Minibinder variants against the BLUF domain-containing protein of Blastomonas marina

A leucine on one strand of the target, the BLUF domain-containing protein from Blastomonas marina, offered a binder two things at once: a nonpolar side chain to rest against and a backbone open to hydrogen bonds. The site also took in a neighbouring helix with two adjacent cysteines, and the loop that followed it. Every structure and binding outcome described here was computed rather than measured.

Target sequence: MTERFDLTDQPGAPLLRLFYTSSAIARLGARELALACEKRNREAGITGVLLRVDATYLQVIEGAPKAVAETFERICCDLRHRNLALLEIEPADERIFGDWSMAHVGDSESLTIALRDDLEDIRLLAGVNAHNTVLRMRQLLDAVRARDLEVRNCAA

Starting minibinder, 91 residues: MEEWEIKFNEEFVEKVQDFVYKRSDEYREIFEKYSGNSSKAFRKFHKLFYKHYESFAKEYGVSEEDPKVFNLFIRIMYRVFLEIYLEVKRR

This is the structural model for those sequences.
């Protein structure tokens, strides 16, 4: 009897990370789209980030491989964006965005000039080096969070 | 339930799946050949996607610009692609 491989799950609880881009077809903010995804991501054990730069969405999702694949299938069918392009698939041992079911940056009307420049740099980097883009997205998210705390404390 | 979700009948979905599956060896070759260079692999994959989608649209008499058909095709193609990627990486 030939041994059968289990292609769905393996010991060691590996993670899968997808990085992809798409184009918005409506003026939907990053926050609104991220909030729409947050509940499903939490229930599926998915973590990630959504950045919006002009009409471009940059997204990362990560989690158990089956959950990630099923979630990405639903994202591909979402008519709130088009021109979906997968830029990176990465097996992983740990999460980069584990603190968030879907973090978000880039609600355009409240952006500072510095934040907008950083987002544009990330969008350009995505076309050149997808792996480094994901790391830069994490760095930007950390910087935005730190600045938000600074702004609030100064206003008090 | 979701207003933005697309639904198709099962017969059409199966035609897309069969079309993509029959051509999936080309996806496997890309990942096996370029496994150390993901940027190049994805550039090759995206060119192949548009070639296959154009062929599908011609064969089944559907508009290449129909976003519902495009989204179905890319969903199935990425699903097959991800399954192949995971198989290759385990070996």
């Amino acid at each position: 009897m030939t041994e059968r491989f289990d292609l769905t799950d393996q010991p060691g609880a590996p993670l899968l990370r997808l990085f992809y881009t798409s184009s918005a077809i409506a003026r939907l903010g990053a926050r609104e789209l991220a909030l729409a995804c947050e509940k499903r991501n939490r229930e599926a054990g998915i973590t990630g980030v959504l950045l919006r730069v002009d009409a471009t969405y940059l997204q990362v999702i990560e989690g158990a491989p089956k959950a990630v694949a099923e979630t990405f299938e639903r994202i591909c069918c979402d008519l709130r964006h088009r021109n979906l392009a997968l830029l990176e698939i990465e097996p992983a041992d740990e999460r980069i965005f584990g603190d968030w079911s879907m973090a978000h940056v880039g609600d355009s009307e409240s952006l500072t000039i510095a934040l907008r420049d950083d987002l544009e740099d990330i969008r350009l980097l995505a076309g050149v080096n997808a792996h480094n883009t994901v790391l830069r997205m994490r760095q930007l998210l950390d910087a935005v969070r730190a600045r938000d705390l600074e702004v609030r404390n100064c206003a008090a | 339930m979701e207003e933005w979700e697309i639904k198709f009948n099962e017969e059409f979905v199966e035609k897309v799946q069969d079309f993509v599956y029959k051509r999936s060896d080309e996806y496997r070759e890309i990942f096996e050949k370029y496994s150390g260079n993901s940027s190049k692999a994805f550039r090759k994959f995206h060119k192949l996607f548009y070639k296959h989608y154009e062929s599908f649209a011609k064969e089944y008499g559907v508009s290449e610009e129909d976003p519902k058909v495009f989204n179905l095709f890319i969903r199935i193609m990425y699903r097959v692609f991800l399954e192949i990627y995971l198989e290759v990486k385990r070996r």

That leucine was the target's Leu86, and in the starting model the binder's His46 (helix 2) and Tyr78 (helix 3) both hydrogen-bonded to its backbone. The binder's Phe42, Phe81, Leu82 and Tyr85 gathered around target Ile89, while its Glu5 and Arg79 formed salt bridges with target Arg40 and Glu73, respectively. A script chose the edits, and each variant was built on the running best, initially the starting design.

1. The first variant had glutamine in place of Glu2 and tyrosine in place of the binder's own Leu86. Glu2, in the N-terminal loop, had no lasting contact, and Leu86, on helix 3, only grazed target Leu16 and Pro65. Following these edits, the binder was predicted to bind more weakly, and neither was kept. It could not be placed on the target with confidence, so the contacts offered no explanation.

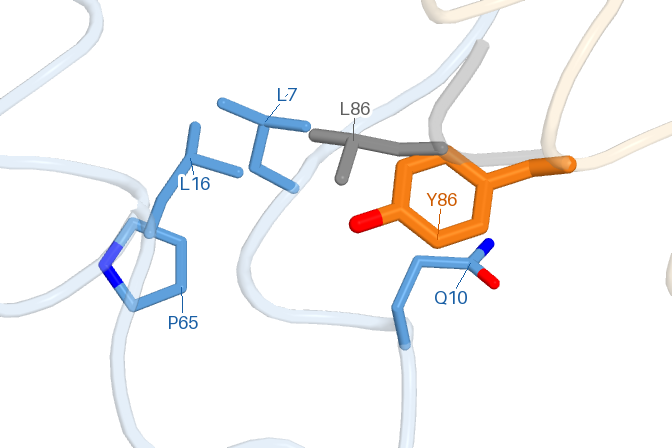
Tyrosine in place of binder Leu86, with the old side chain gray, the new one orange, and target Leu7, Gln10, Leu16 and Pro65 blue. Dashes in these pictures mark polar contacts in a single prediction; some don't hold up in repeat predictions, and the text doesn't count them.

2. Aspartate went in place of Ser39 on helix 2, and leucine in place of Arg90 on helix 3. The serine had brushed target Val128, and the arginine had no steady partner. With both edits, the binder was expected to bind far more readily, and it became the running best. Asp39 hydrogen-bonded to the backbone of target Ala130, and Leu90 lay against target Pro91, although binder Ser38 lost its bond to target Glu88. A carboxylate suits a backbone NH and leucine suits a proline ring, so either edit or both may have helped.

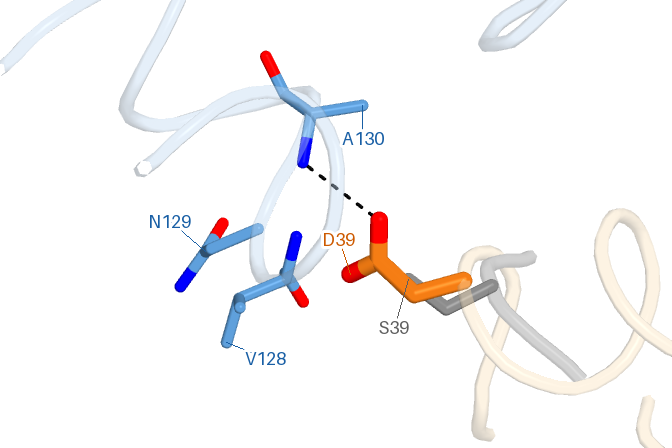
Aspartate in place of binder Ser39, with target Val128, Asn129 and Ala130.

3. This variant carried arginine in place of Phe42 and phenylalanine in place of Pro67. Phe42, on helix 2, had covered the target strand from Leu86 to Ile89, and Pro67, on helix 3, had rested on target Arg82. Its computed binding was far weaker than that of the running best, and it was dropped. No reliable pose emerged. Putting a charge against a largely nonpolar strand was a plausible cause, though the two edits were not separated.

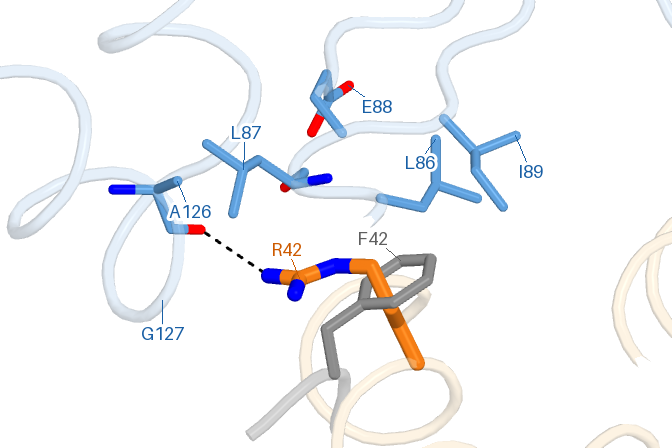
Arginine in place of binder Phe42, with target Leu86 to Ile89, Ala126 and Gly127.

4. Histidine was put in place of Phe70, a helix 3 residue that leaned on target Asn83. The edit produced tighter predicted binding and was carried forward. His70 kept the contact and added a hydrogen bond to the asparagine, which binder Ile74 now touched as well. A ring with polar nitrogens was probably a better partner for an amide than a plain hydrocarbon ring.

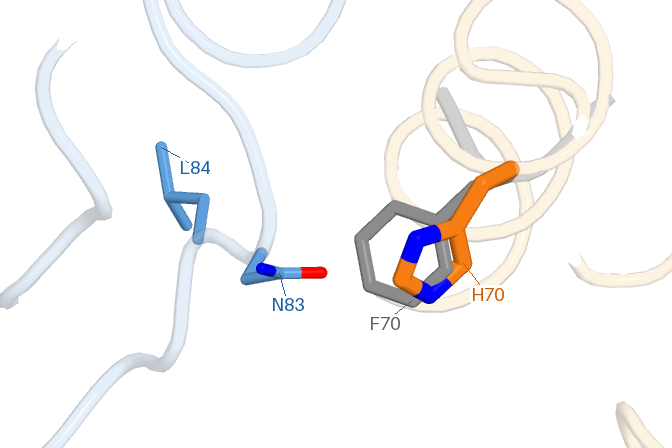
Histidine in place of binder Phe70, with target Asn83 and Leu84.

5. Next came glutamate in place of Asp39, which had touched target Asn129 and bonded to the backbone of target Ala130. Following this edit, the binder was predicted to bind far more weakly, so aspartate stayed. Glu39 kept the hydrogen bond but left Asn129, and binder His70 and Ile74 lost packing around target Asn83 and Leu84. Since the charge was unchanged, the extra methylene was the likely problem, perhaps nudging the binder out of its close fit.

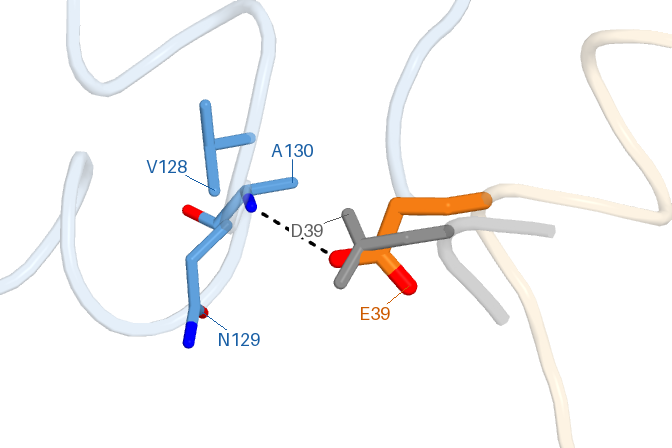
Glutamate in place of binder Asp39, with target Val128, Asn129 and Ala130.

6. Tyrosine went in place of Phe81, which reached from helix 3 to target Leu86 and Ile89. So edited, the binder was expected to bind far less readily, and the running best stood. Tyr81 held no steady contact, and binder Asp39 and His46 lost their hydrogen bonds to the target backbone. The added hydroxyl was probably hard to accommodate between nonpolar side chains.

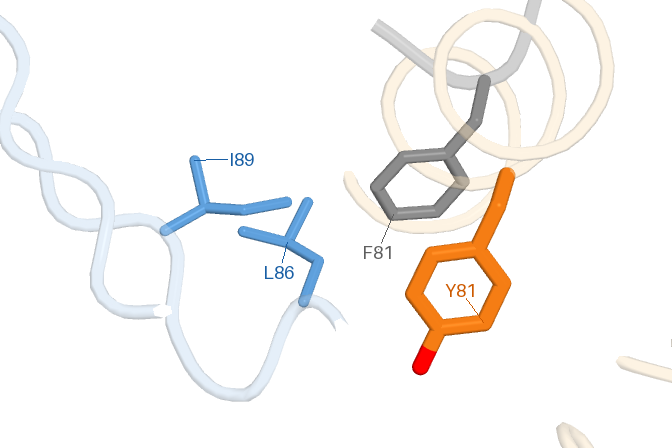
Tyrosine in place of binder Phe81, with target Leu86 and Ile89.

7. This variant had arginine in place of Glu87, a helix 3 residue with no regular partner on the target. Its modelled binding was weaker than that of the running best, and it was set aside. Arg87 found no partner either, so the contacts did not explain the result.

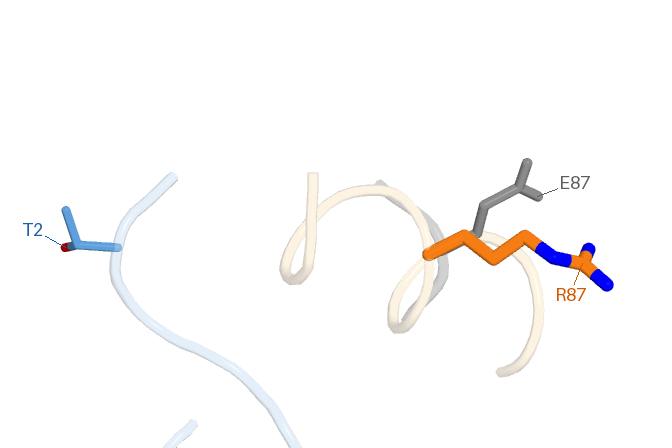
Arginine in place of binder Glu87, with target Thr2.

8. Histidine was tried in place of Phe81, the binder ring lying on target Leu86 and Ile89. The edit produced far weaker predicted binding and was not kept. The complex had no dependable pose. Taken with the tyrosine result, this suggested that the patch tolerated polar groups poorly, even on a smaller ring.

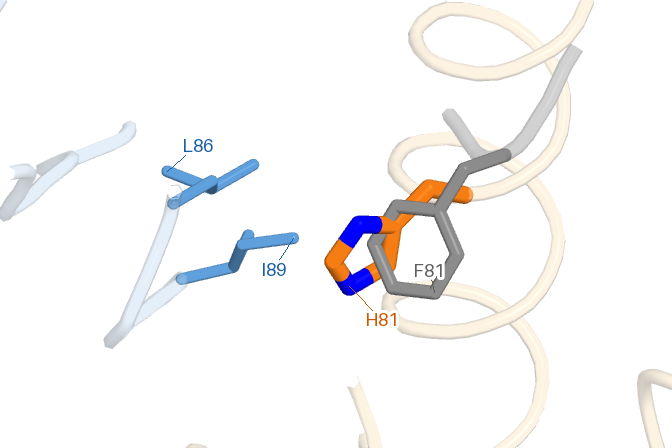
Histidine in place of binder Phe81, with target Leu86 and Ile89.

9. Alanine went in place of Arg75 on helix 3, which had lain against target Glu73 and Cys77 and formed a salt bridge with the glutamate. Following this edit, the binder was predicted to bind more strongly and became the running best. Ala75 only skimmed target Glu73, Cys76 and Cys77. However, binder Asn71 gained a hydrogen bond to the backbone of target Cys76, and binder Leu82 and Tyr85 gained packing on target Leu18 and Pro91, respectively. Removing the long side chain may have let helix 3 settle better, outweighing the lost salt bridge.

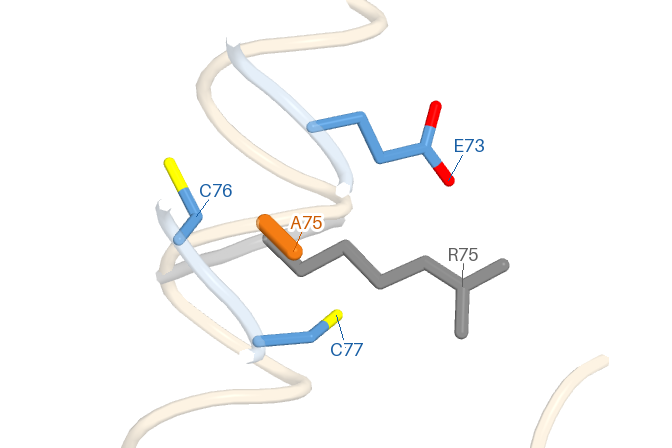
Alanine in place of binder Arg75, with target Glu73, Cys76 and Cys77.

10. Helix 3 of the binder received tyrosine in place of Leu86 and glycine in place of Glu87. The leucine had by now been resting on target Leu16, while the glutamate had no steady contact. With this pair, the binder was expected to bind far less readily, and both edits were dropped. The pose moved: Tyr86 met target Ile89 and Pro91 and bonded to the backbone of the former, while binder Asp39 lost its hold on target Asn129 and Ala130. The larger ring may have displaced the binder, or glycine may have loosened the helix.

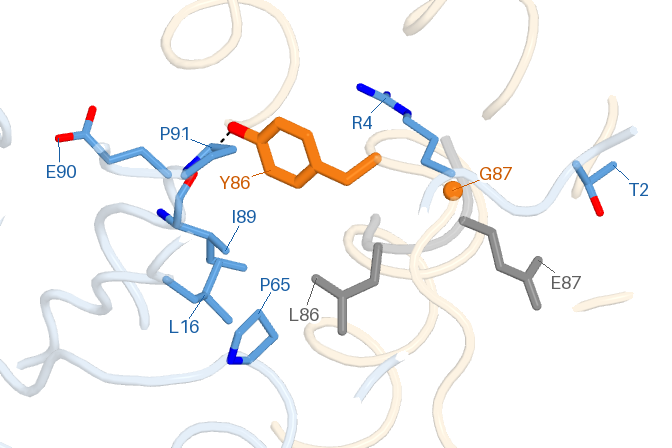
Tyrosine and glycine in place of binder Leu86 and Glu87, with target residues including Arg4, Leu16, Ile89 and Pro91.

11. This variant had proline in place of the binder's Ala75, which lightly touched target Glu73, Cys76 and Cys77. Its computed binding was far weaker than that of the running best, so alanine remained. No trustworthy placement was found. Proline lacks the backbone NH needed within a helix, and it probably distorted helix 3, which supplied much of the interface.

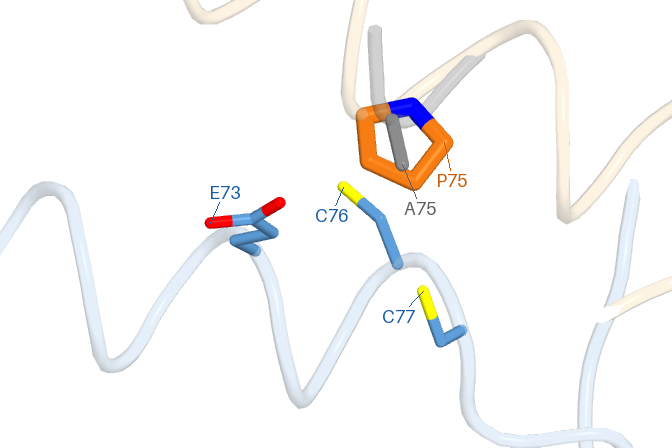
Proline in place of binder Ala75, with target Glu73, Cys76 and Cys77.

12. Alanine went in place of Asn71 and methionine in place of Tyr78, both on helix 3. Asn71 had touched target Cys77 and bonded to the backbone of target Cys76, Asp78 and His81. Tyr78 had sat among target Phe72, Leu84, Ala85 and Leu86, bonding to the backbone of the last. The pair produced far weaker predicted binding and was discarded. The pose was uncertain. Neither new side chain could replace those hydrogen bonds, which likely mattered, but the share of each edit was unknown.

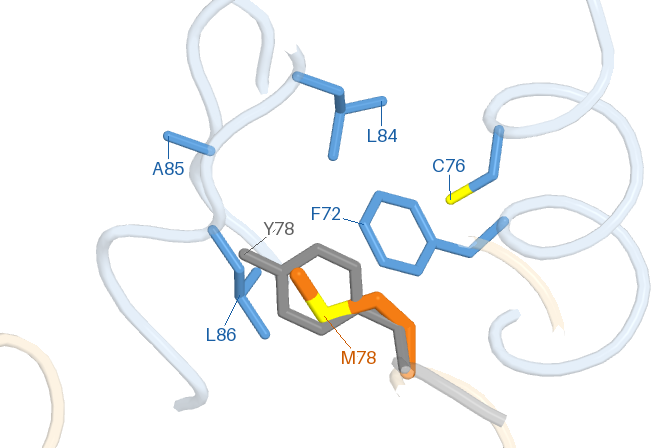
Methionine in place of binder Tyr78, with target Phe72, Cys76 and Leu84 to Leu86.

13. Leucine was put in place of both Phe49 and Phe81 of the binder. Phe49, on helix 2, had no steady contact, whereas Phe81 lay on target Leu86 and Ile89. Following these edits, the binder was predicted to bind more strongly, and both were carried forward. Leu49 also lacked a partner, Leu81 touched only target Ile89, and binder Leu82 lost contact with target Phe72. These contacts did not explain the gain, and neither edit could be credited alone, though the result fitted a preference for nonpolar side chains at position 81.

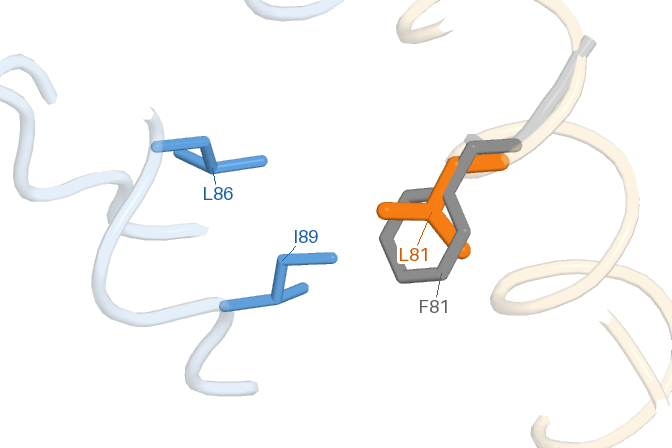
Leucine in place of binder Phe81, with target Leu86 and Ile89.

14. Tyrosine went in place of both Glu5, in the N-terminal loop, and Arg79, on helix 3. These had formed salt bridges with target Arg40 and Glu73, respectively. So edited, the binder was expected to bind less readily, and the running best was unchanged. Tyr5 made no lasting contact, Tyr79 lay against target Leu7 and Ala69, and binder His46 lost its packing on target Ala85. The new packing apparently did not repay the loss of one or both charge pairs.

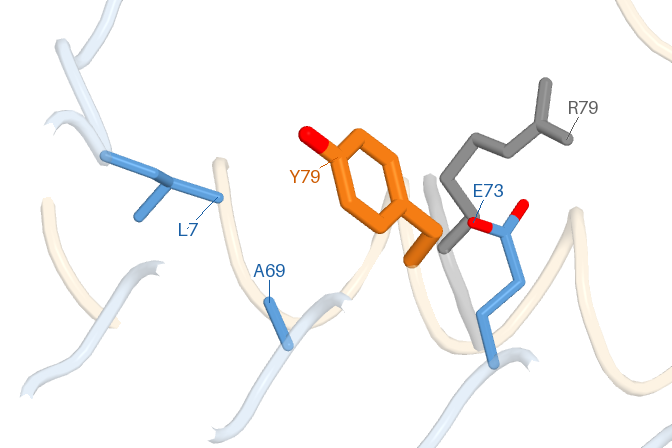
Tyrosine in place of binder Arg79, with target Leu7, Ala69 and Glu73.

15. This variant had phenylalanine in place of Tyr78 and leucine in place of Tyr85, both on helix 3. Tyr78 had combined packing around target Phe72 with its bond to the backbone of target Leu86, and Tyr85 had covered target Ile89 and Pro91. Modelled binding was weaker than that of the running best, and neither edit was kept. The binder shifted, and Phe78, unable to make the bond, met target Leu18, Ala69, Phe72, Leu86 and Ile89. Leu85 reached only target Ile89. The missing hydroxyl at 78, the smaller side chain at 85, or both could have been responsible.

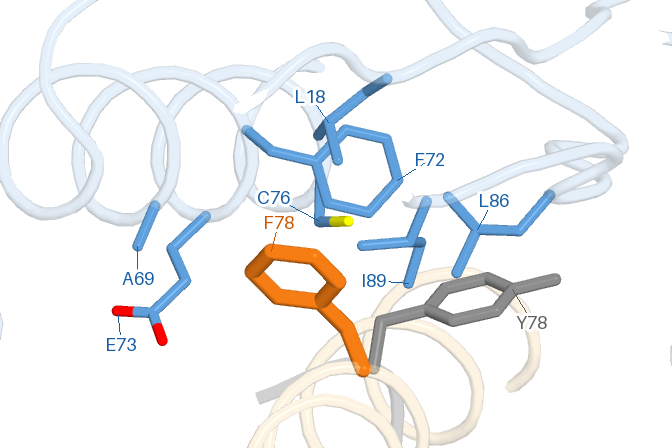
Phenylalanine in place of binder Tyr78, with target residues including Leu18, Ala69, Phe72, Leu86 and Ile89.

16. Arginine went in place of Lys68, which lay against target Leu79 from the early part of helix 3. The edit left predicted binding essentially unaltered, and lysine was retained. Arg68 touched the same leucine, suggesting that either long, positively charged side chain could serve.

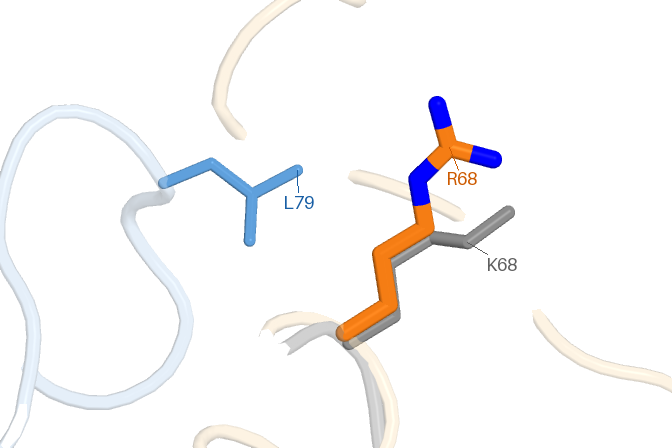
Arginine in place of binder Lys68, with target Leu79.

17. The binder received isoleucine in place of Met1 and phenylalanine in place of Tyr78. The terminal methionine had no steady contact, while the tyrosine had touched target Phe72 and Leu84 to Leu86 and bonded to the strand backbone. Following these edits, the binder was predicted to bind far more weakly, and both were dropped. Phe78 again reached target Leu18 and Ala69, and binder Asn71 and Ile74 again lost contacts along target Cys76 to Asp78. This repeated pattern pointed to the hydroxyl as a way of positioning helix 3, although the edit was never tested alone.

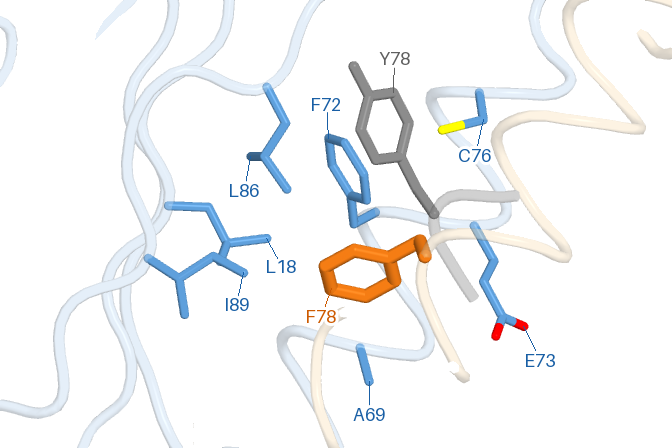
Phenylalanine in place of binder Tyr78, with target residues including Leu18, Ala69, Phe72 and Leu86.

18. Tyrosine went in place of Phe42, the helix 2 ring spanning target Leu86 to Ile89. With this edit, the binder was expected to bind about as before, and phenylalanine stayed. Tyr42 kept the packing and bonded to the backbone of target Ile89, while binder Glu2 gained a salt bridge with target Arg40. The new hydrogen bond may only have repaid the cost of taking the hydroxyl out of water.

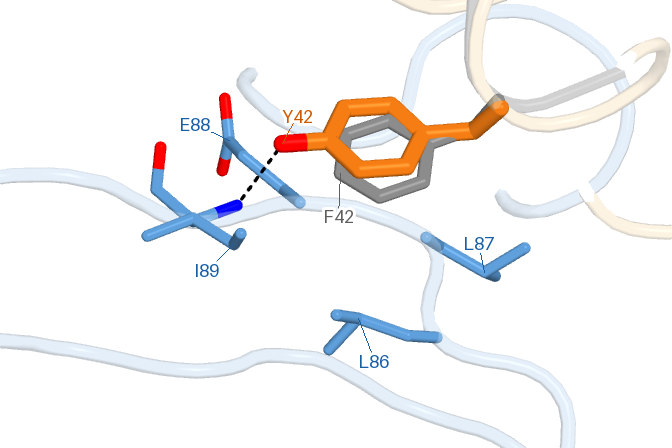
Tyrosine in place of binder Phe42, with target Leu86, Leu87, Glu88 and Ile89.

The best design overall was variant 13, which had a confidently modelled interface and was predicted to bind far more strongly than the start. It carried aspartate in place of Ser39, histidine in place of Phe70, alanine in place of Arg75, and leucine in place of Phe49, Phe81 and Arg90.

Final sequence: MEEWEIKFNEEFVEKVQDFVYKRSDEYREIFEKYSGNSDKAFRKFHKLLYKHYESFAKEYGVSEEDPKVHNLFIAIMYRVLLEIYLEVKLR

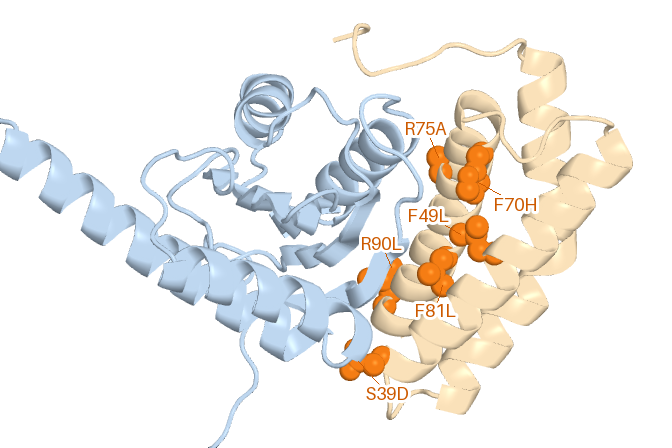
The whole final complex, with the target pale blue, the binder pale orange, and side chains that differ from the start as orange spheres.

The predictions favored a binder that covered the target strand from Leu86 to Ile89 with nonpolar surface. That meant an aromatic ring at binder position 42, either phenylalanine or tyrosine, with binder Leu81, Leu82 and Tyr85 around target Ile89. They also favored side chains able to hydrogen-bond to the target backbone, as the binder's Asp39, His46, Asn71 and Tyr78 did, although His46, like Leu82, was never varied. A small, helix-friendly residue suited position 75, and the binder's Glu5 and Arg79 supplied the salt bridges. Histidine was preferred to phenylalanine at 70, though neither it nor Leu90 held a steady contact in the final model.

The predictions went against polar rings at binder position 81, the longer acid at 39, proline at 75 and arginine at 87. On the less certain evidence of paired edits, they also disfavored arginine at 42, tyrosine at 86, removing the two salt bridges, and giving up the hydrogen-bonding groups of Asn71 and Tyr78.